# Designing a minibinder for epididymal-specific lipocalin-12

The target is epididymal-specific lipocalin-12.

Target sequence: MGPWWALWLILTLPQILGGQSPTMPQGFSQMTSFQSNKFQGEWFVLGLADNTYKREHRPLLHSFITLFKLRDNSEFQVTNSMTRGKHCSTWSYTLIPTNKPGQFTRDNRGSGPGADKENIQVIETDYVKFALVLSLRQASNQNITRVSLLGRDWKITHKTIDRFICLTKTQNLTKNNLLFPDLTDWLLDPKVC

Starting minibinder: MSSPDDEAIDAAETAELARLRAEFNALAPTENLDYLEYQAERTARTEAEYAASGDPAERRRLRRKLLLSYRLMIEQIQRVRKHFGDGAD

Folding the sequences together gives this model.
């Protein structure tokens, strides 16, 4: 029985469209620089939108935190921690920077043959409050688009939530593709993962 | 456990919770809330725990969890309606 880990990977992984670099979505400016050292640390996942998201997957997308740690070779080690009641799950992957500011590909070494190609673009961030991330992943028989809203804590402005939804709409996603993870357990009853 | 200040705080929070419940209940039937269904289900379970609890400290903890949950859900509904609703902003 491996379906739950496959669903987990599908819902949490960024995407590369056939090795193509995406153009910037309408209404979002290309970053001129990206400061990887300032992007390090913990981010709460405050919102998600995904073109493959299905209602039956919601119980698997409980609140989680993602940790970005910069390696000496300029790659990020990304560790995700998800809690669901008393259970905590963690998983990790490596992001390899490209020539574009804030753009990465996911290292798929240790994955089986035919592993998905994945492009991740930080679309907008102030490093200290929020980040908007677009991921494009070419899976075996479909292209997966994912938009993520990251926050340094749970307090985020209406303007930032509005920008997340605007980015979602640029990807032809609707409210049926949205999920706001439940953060209340993390905020009121912190857990060690 | 209860001091006059604690009792005043509990009363204020209970009134606030009632207000947030009313606001959420007015919004929820008019929306398809798939994007926060898990939060709503967990909130309903927390309501049941709150109703069943007789311990003042546990009731205070659960009430504060409910206050936060309703505030988050109301805000999320309002932002989603602004961008995908009937344009009533």
């Amino acid at each position: 029985m491996g379906p739950w880990w496959a669903l987990w990977l599908i819902l949490t992984l960024p995407q590369i469209l056939g090795g193509q670099s995406p153009t910037m979505p309408q209404g979002f400016s290309q970053m001129t620089s990206f400061q990887s050292n300032k992007f390090q640390g913990e981010w709460f996942v405050l919102g998600l939108a995904d073109n493959t998201y299905k209602r039956e997957h919601r119980p698997l997308l409980h609140s989680f935190i993602t940790l970005f740690k910069l390696r000496d070779n300029s790659e990020f080690q990304v560790t995700n921690s998800m809690t669901r009641g008393k259970h905590c799950s963690t998983w990790s992957y490596t992001l390899i920077p490209t020539n574009k500011p804030g753009q990465f590909t996911r290292d798929n070494r240790g994955s089986g043959p035919g592993a998905d190609k994945e492009n991740i673009q930080v679309i907008e961030t102030d490093y200290v409050k929020f980040a908007l991330v677009l991921s494009l992943r070419q899976a075996s028989n479909q292209n997966i688009t994912r938009v993520s809203l990251l926050g340094r804590d749970w307090k985020i402005t209406h303007k930032t939530i509005d920008r997340f939804i605007c980015l979602t709409k640029t990807q032809n996603l609707t409210k049926n593709n949205l999920l706001f993870p439940d953060l209340t357990d993390w905020l009121l009853d912190p857990k060690v993962c | 456990m209860s001091s006059p200040d604690d009792e005043a705080i509990d009363a204020a929070e209970t009134a606030e919770l009632a207000r947030l419940r009313a606001e959420f209940n007015a919004l929820a039937p008019t929306e398809n809330l798939d994007y926060l269904e898990y939060q709503a289900e967990r909130t309903a379970r927390t309501e049941a725990e709150y109703a069943a609890s007789g311990d003042p400290a546990e009731r205070r903890r659960l009430r504060r969890k409910l206050l936060l949950s309703y505030r988050l859900m109301i805000e999320q509904i309002q932002r989603v309606r602004k961008h995908f609703g009937d344009g009533a902003d």

The structures and binding outcomes described here are all computer predictions, not measurements.

## Along the binder's third helix

The model suggests that Leu72Phe and Glu75Arg, made together in the binder's third helix, leave affinity for the target higher than before. Leu72 only grazes the target's Trp154, whereas the larger phenylalanine rests against Trp154, Thr184 and Leu187. Arg75 keeps the glutamate's packing against the target's His158 and Ile161, but trades a hydrogen bond to His158 for one to the backbone of Trp154.

Elsewhere, the binder's Gln39 loses a hydrogen bond to the backbone of the target's Phe180, its Arg61 loses a salt bridge to Asp189, and its Phe84 no longer touches Leu178. Fuller coverage of a hydrophobic patch could outweigh these losses, but neither mutation can be credited alone. Both are carried forward.

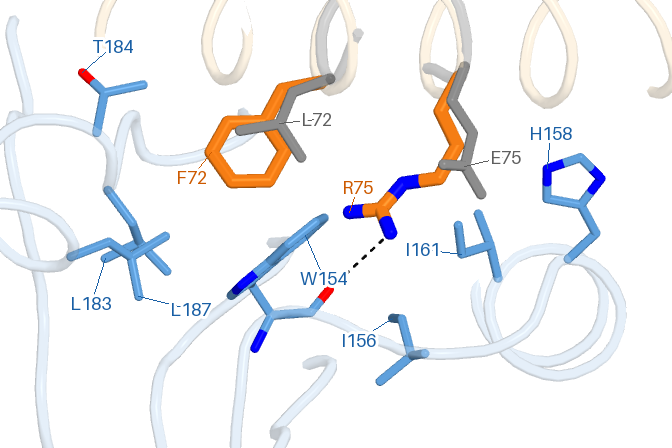
Leu72Phe and Glu75Arg near the target's Trp154, His158, Ile161, Thr184 and Leu187, with old side chains in gray, new ones in orange and target residues in blue. Dashes in these pictures mark polar contacts in a single prediction; the text follows the consensus of the predictions, so the two can differ.

Introduced into this binder, Lys65His is predicted to be a neutral change. Lys65, earlier in the same helix, forms a salt bridge with the target's Asp185 and lies against Leu188. Histidine keeps the Leu188 contact, adds packing on Thr184 and hydrogen-bonds to both Thr184 and Asp185. The binder's Gln39 also gains a hydrogen bond to the target's Asp182. The new polar contacts seem to be a roughly even trade for the charge pair, and Lys65 stays.

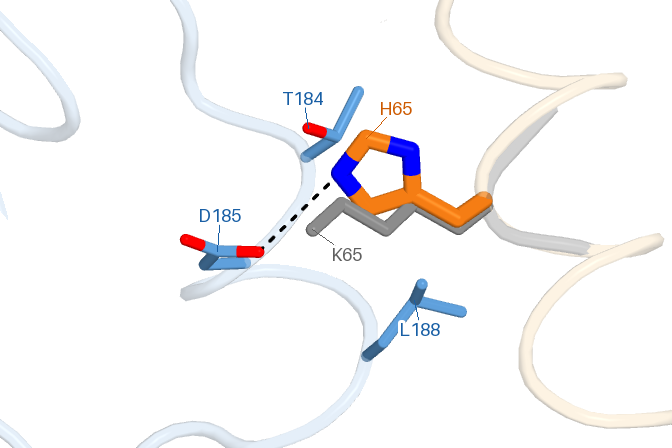
Lys65His beside the target's Thr184, Asp185 and Leu188.

The Phe72Tyr variant shows essentially no change in computed affinity. With a hydroxyl added, the ring gives up the target's Trp154, Thr184 and Leu187, settles against Phe180 and Leu183, and hydrogen-bonds to the backbone of Leu46. In the loop before the binder's second helix, Asp34 and Glu37 pick up salt bridges to the target's Arg58. One set of partners apparently substitutes for another, so the best design so far keeps Phe72.

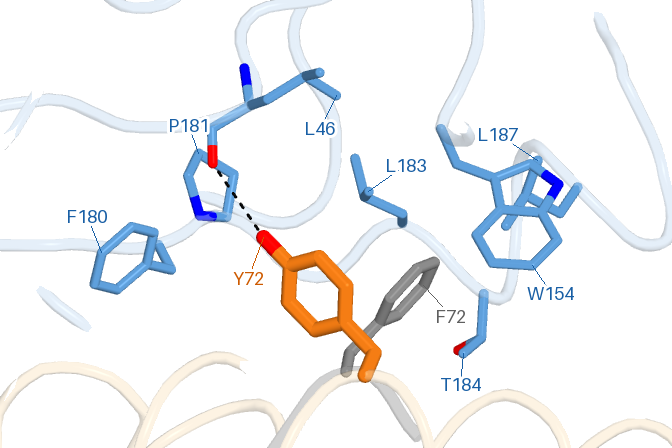
Phe72Tyr among the target's Leu46, Trp154, Phe180, Leu183, Thr184 and Leu187.

With Gln76Tyr, predicted binding improves relative to the best design so far. Gln76, one turn along from position 72, touches only the target's Phe180. Tyrosine retains that contact and also reaches Ile161. Both target side chains are nonpolar, so an aromatic ring probably suits the space between them better than a polar amide does. Tyr76 is kept.

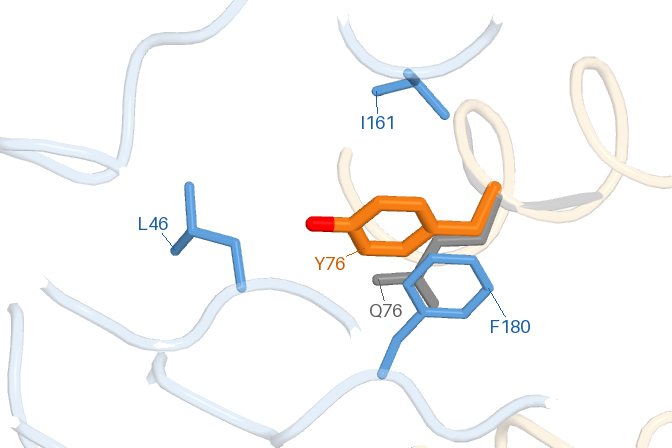
Gln76Tyr with the target's Leu46, Ile161 and Phe180.

The model suggests that Arg79His and Phe84Leu, toward the end of the third helix, together leave affinity far lower than before. Arg79 lies against the target's His158 and Ile161 and forms a salt bridge with Asp162. The shorter histidine touches His158 and Lys159 and makes only a hydrogen bond to Asp162. Phe84 nestles among the target's Ile165, Lys169, Thr174 and Lys175, but leucine finds no lasting partner.

The whole binder also docks differently, so these new contacts belong to a different arrangement. Losing the charge pair, the aromatic anchor or both could be responsible. Neither mutation is kept.

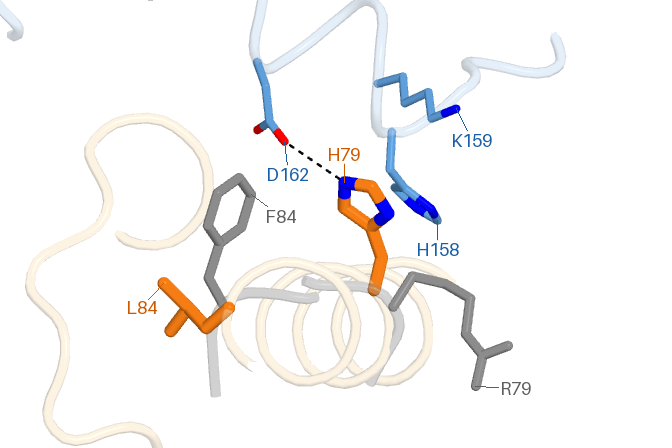
Arg79His and Phe84Leu, with the old binder laid onto the new pose and the target's His158, Lys159 and Asp162 drawn.

## The binder's loop, first helix and central contacts

Introduced together, Asp34Leu and Tyr76Ile are expected to be neutral for binding. In the binder's loop, Asp34 forms a salt bridge with the target's Arg55, while leucine instead packs against Arg55 and Arg58, whose side chains offer nonpolar stems. Ile76 touches the same target residues as the tyrosine, Ile161 and Phe180. The binder's Tyr35 gains contact with the target's Lys175, and its Phe72 loses Thr184 and Leu187.

This fits the idea that position 76 needs a hydrophobic side chain more than a ring in particular, although the two mutations could be offsetting each other. Asp34 and Tyr76 remain.

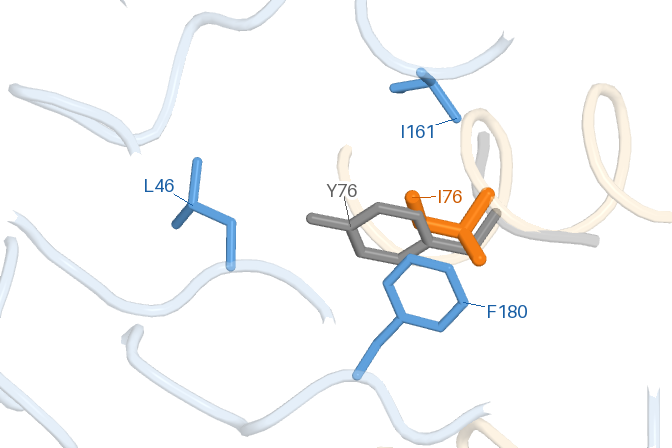
Tyr76Ile with the target's Leu46, Ile161 and Phe180.

The Ala26Glu variant gives about the same modelled affinity as the best design so far. Position 26 lies in the binder's first helix, and neither side chain makes a stable contact with the target. Hydrogen bonds do appear elsewhere, from the binder's Gln39, Arg42 and Arg75 to the target's Asp182, His62 and Trp154 backbone, respectively. They bring no clear benefit, and Ala26 stays.

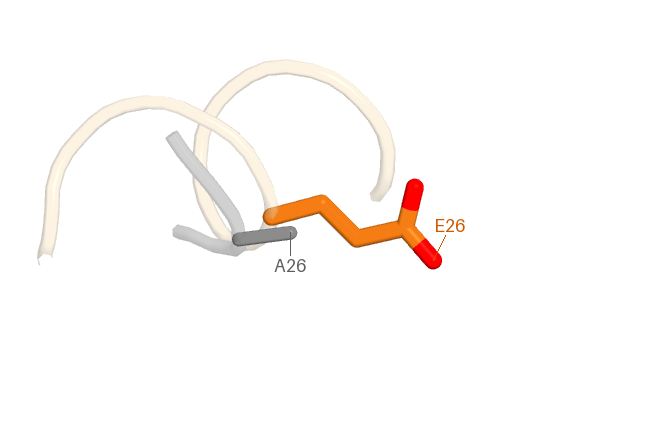
Ala26Glu, with no target residue close enough to be drawn.

With Phe72Met, predicted binding improves. Where phenylalanine touches the target's Trp154, Thr184 and Leu187, methionine holds only Trp154, and the binder's nearby Leu68 takes up contact with Thr184. The contacts alone do not explain the gain. Perhaps a flexible, unbranched hydrophobic chain fits beside the tryptophan more comfortably than the rigid ring of phenylalanine or tyrosine. Met72 is carried forward.

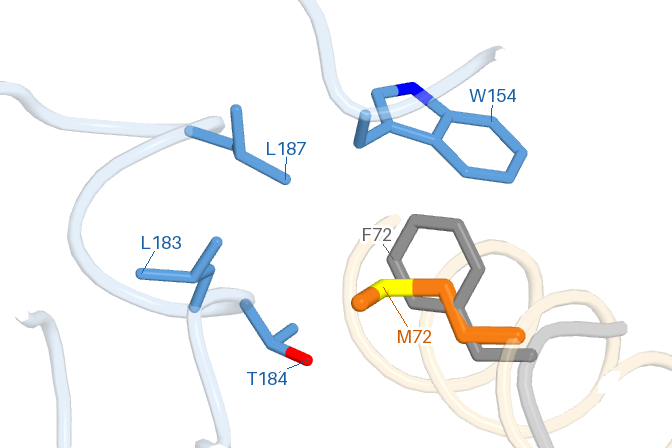
Phe72Met beside the target's Trp154, Leu183, Thr184 and Leu187.

The model suggests that Glu31Phe, combined with the reversion Met72Phe, leaves affinity lower than before. Glu31, in the binder's loop, forms a salt bridge with the target's Lys175, whereas phenylalanine there makes no persistent contact. Phe72 again lies against the target's Trp154, Thr184 and Leu187.

The binder's Tyr35 loses its backbone hydrogen bond to the target's Phe180, and its Tyr38 and Arg42 lose packing on Leu61 and Asp182, respectively. New contacts from the binder's Arg75, Val80 and Gly87 evidently do not compensate. Because Phe72 has already scored below Met72, the cost of losing the salt bridge cannot be read from this variant. Glu31 and Met72 remain.

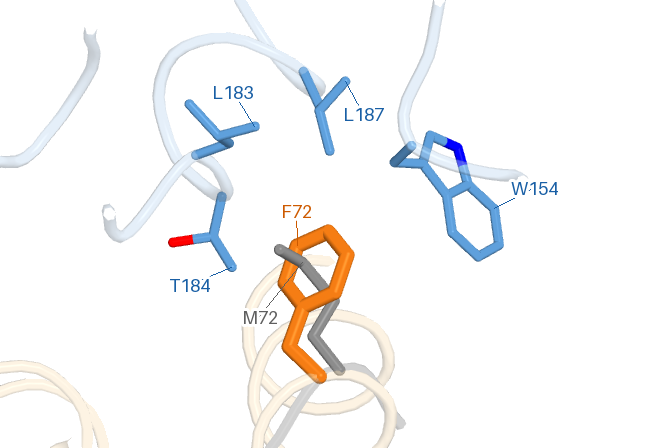
Met72Phe beside the target's Trp154, Leu183, Thr184 and Leu187.

## The binder's second helix, chain end and outer surface

Introduced into the binder's second helix, Gln39Lys is a predicted setback. Gln39 packs against the target's Asp182. Lysine keeps that contact and adds both a salt bridge to Asp182 and a hydrogen bond to Thr184, while the binder's Val80 gains contact with the target's Leu178.

These additions do not account for the loss. One possibility is that the binder's Arg42 already pairs with Asp182, so a second positive charge earns too little to repay the cost of shedding its surrounding water. Gln39 stays.

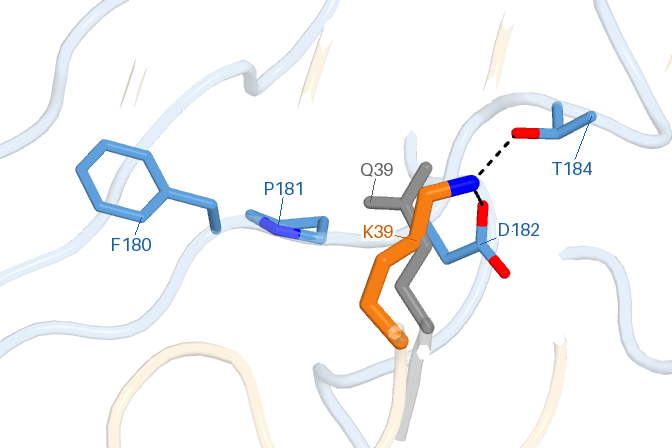
Gln39Lys near the target's Phe180, Pro181, Asp182 and Thr184.

The Phe84Glu variant shows a large loss in computed affinity. The phenylalanine's contacts with the target's Ile165, Lys169, Thr174 and Lys175 all disappear, glutamate forms no steady replacement, and the binder adopts a different pose.

Two nearby lysines might seem to invite a negative charge, but this site appears to need a ring lying against isoleucine and the lysines' hydrocarbon stems. As a single mutation, this points to Phe84 as an anchor. It also makes Phe84Leu a plausible contributor to the earlier large drop, without clearing Arg79His. Phe84 is retained.

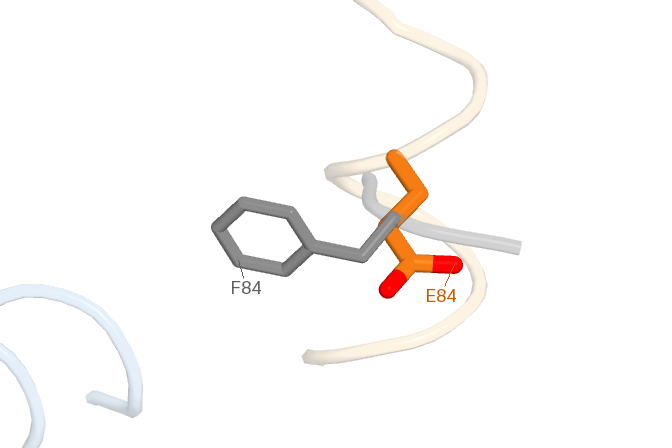
Phe84Glu, with the old binder laid onto the new pose and no target residue close enough to be drawn.

With Ala57Glu, predicted binding is essentially unchanged. Position 57 sits near the start of the binder's third helix, where neither alanine nor glutamate engages the target. The added charge has no target partner, and Ala57 stays.

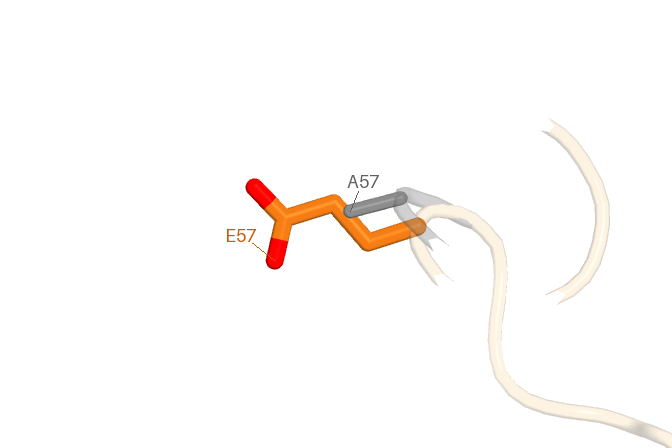
Ala57Glu, with no target residue near enough to show.

The model suggests that Arg45Glu leaves affinity about where it was. This reverses a charge in the binder's second helix, but neither side chain has a stable contact with the target. The binder's Arg42 loses its packing against the target's Asp182, at no evident cost. The best design so far keeps Arg45.

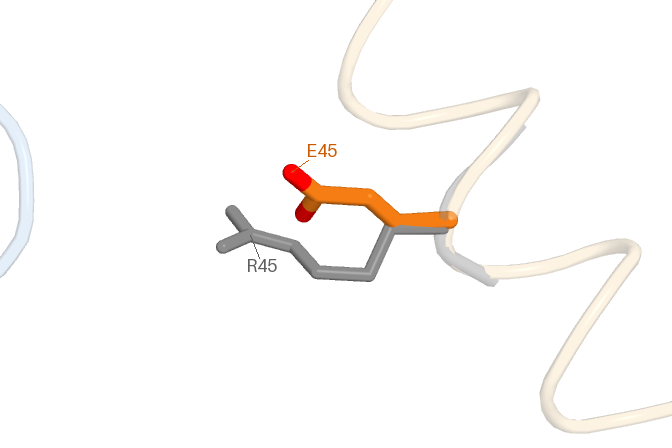
Arg45Glu, with no target residue within drawing distance.

Introduced at the binder's C-terminus, Asp89Tyr is computed to be neutral. Neither residue holds on to the target. An aromatic ring generally needs a surface to lie against, and this one apparently finds none, so Asp89 remains.

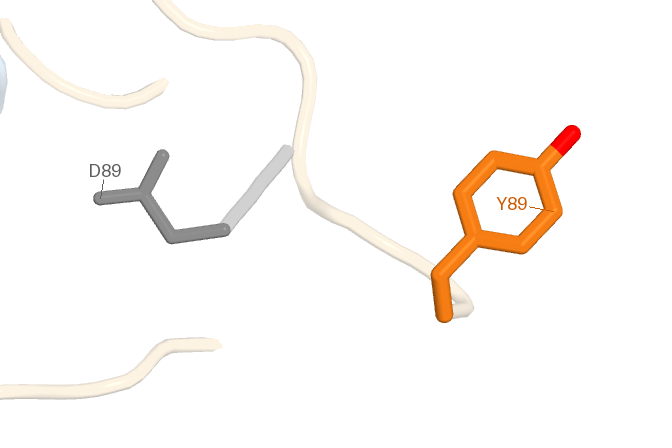
Asp89Tyr, with the old binder laid onto the new pose and no target residue near enough to show.

## The loop between the binder's first and second helices

The Thr30Gly variant shows a gain in predicted affinity. Neither threonine nor glycine makes steady contact with the target, but the loop's contacts change further along. The binder's Glu37 gains packing on the target's Leu179 and hydrogen bonds to His62 and the backbone of Asp182. Meanwhile, the binder's Leu36 leaves the target's Phe180, and its Tyr38 leaves Leu60 and Leu61.

Glycine permits backbone angles that threonine disfavors, so it may let the loop settle more favorably against the target. Gly30 is kept.

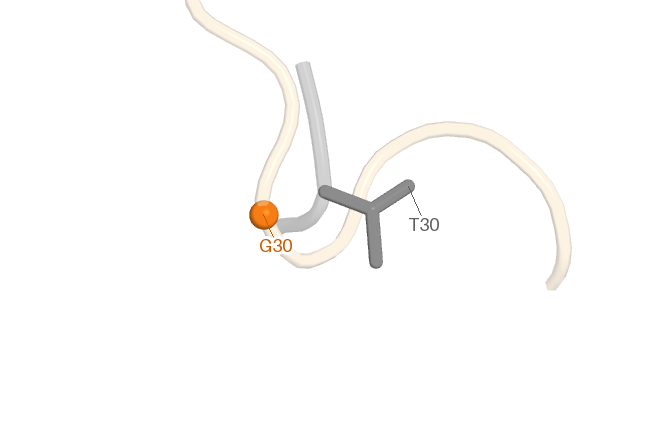
Thr30Gly, with no target residue close enough to be drawn.

## The resulting interface

The best design overall carries Thr30Gly, Leu72Met, Glu75Arg and Gln76Tyr. It is predicted to bind far better than the starting design, and its interface is modelled with confidence.

Final sequence: MSSPDDEAIDAAETAELARLRAEFNALAPGENLDYLEYQAERTARTEAEYAASGDPAERRRLRRKLLLSYRMMIRYIQRVRKHFGDGAD

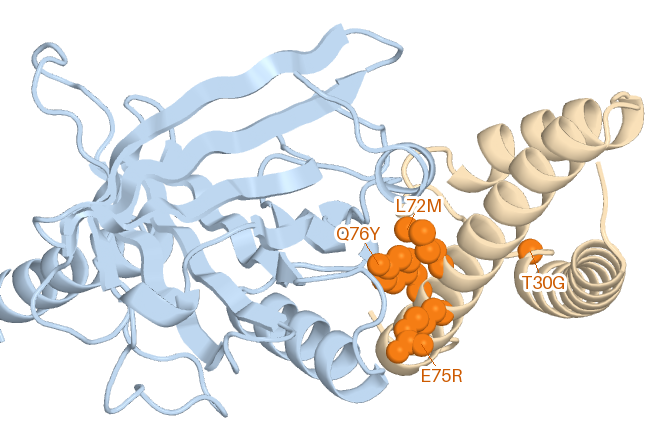
The whole final complex, with the target in pale blue, the binder in pale orange and side chains that differ from the start as orange spheres.

The predictions favor a hydrophobic face along the binder's third helix. Leu68 and Met72 cover the target's Trp154 and Leu187, with methionine preferred to phenylalanine at 72. Tyr76 spans the target's Ile161 and Phe180, a job isoleucine may also do. Phe84 anchors the helix end against the target's Ile165, Lys169, Thr174, Lys175 and Leu178.

Around that face, the modelled interface pairs the binder's Arg79 and Lys82 with the target's Asp162, its Arg42 with Asp182, and its Glu31 with Lys175. Binder position 65 accepts lysine or histidine opposite the target's Asp185, and Arg75, adopted only as part of a pair, lies against His158 and Ile161. In the binder's loop, the predictions favor glycine at 30, with Tyr35 and Glu37 engaging the target's Leu178 to Asp182 stretch.

The predictions argue against glutamate at binder position 84, the Arg79His and Phe84Leu pair, the Glu31Phe and Met72Phe pair, and lysine in place of the neutral Gln39. The substitutions tried at positions 26, 45, 57 and 89, away from the target, offer no predicted benefit.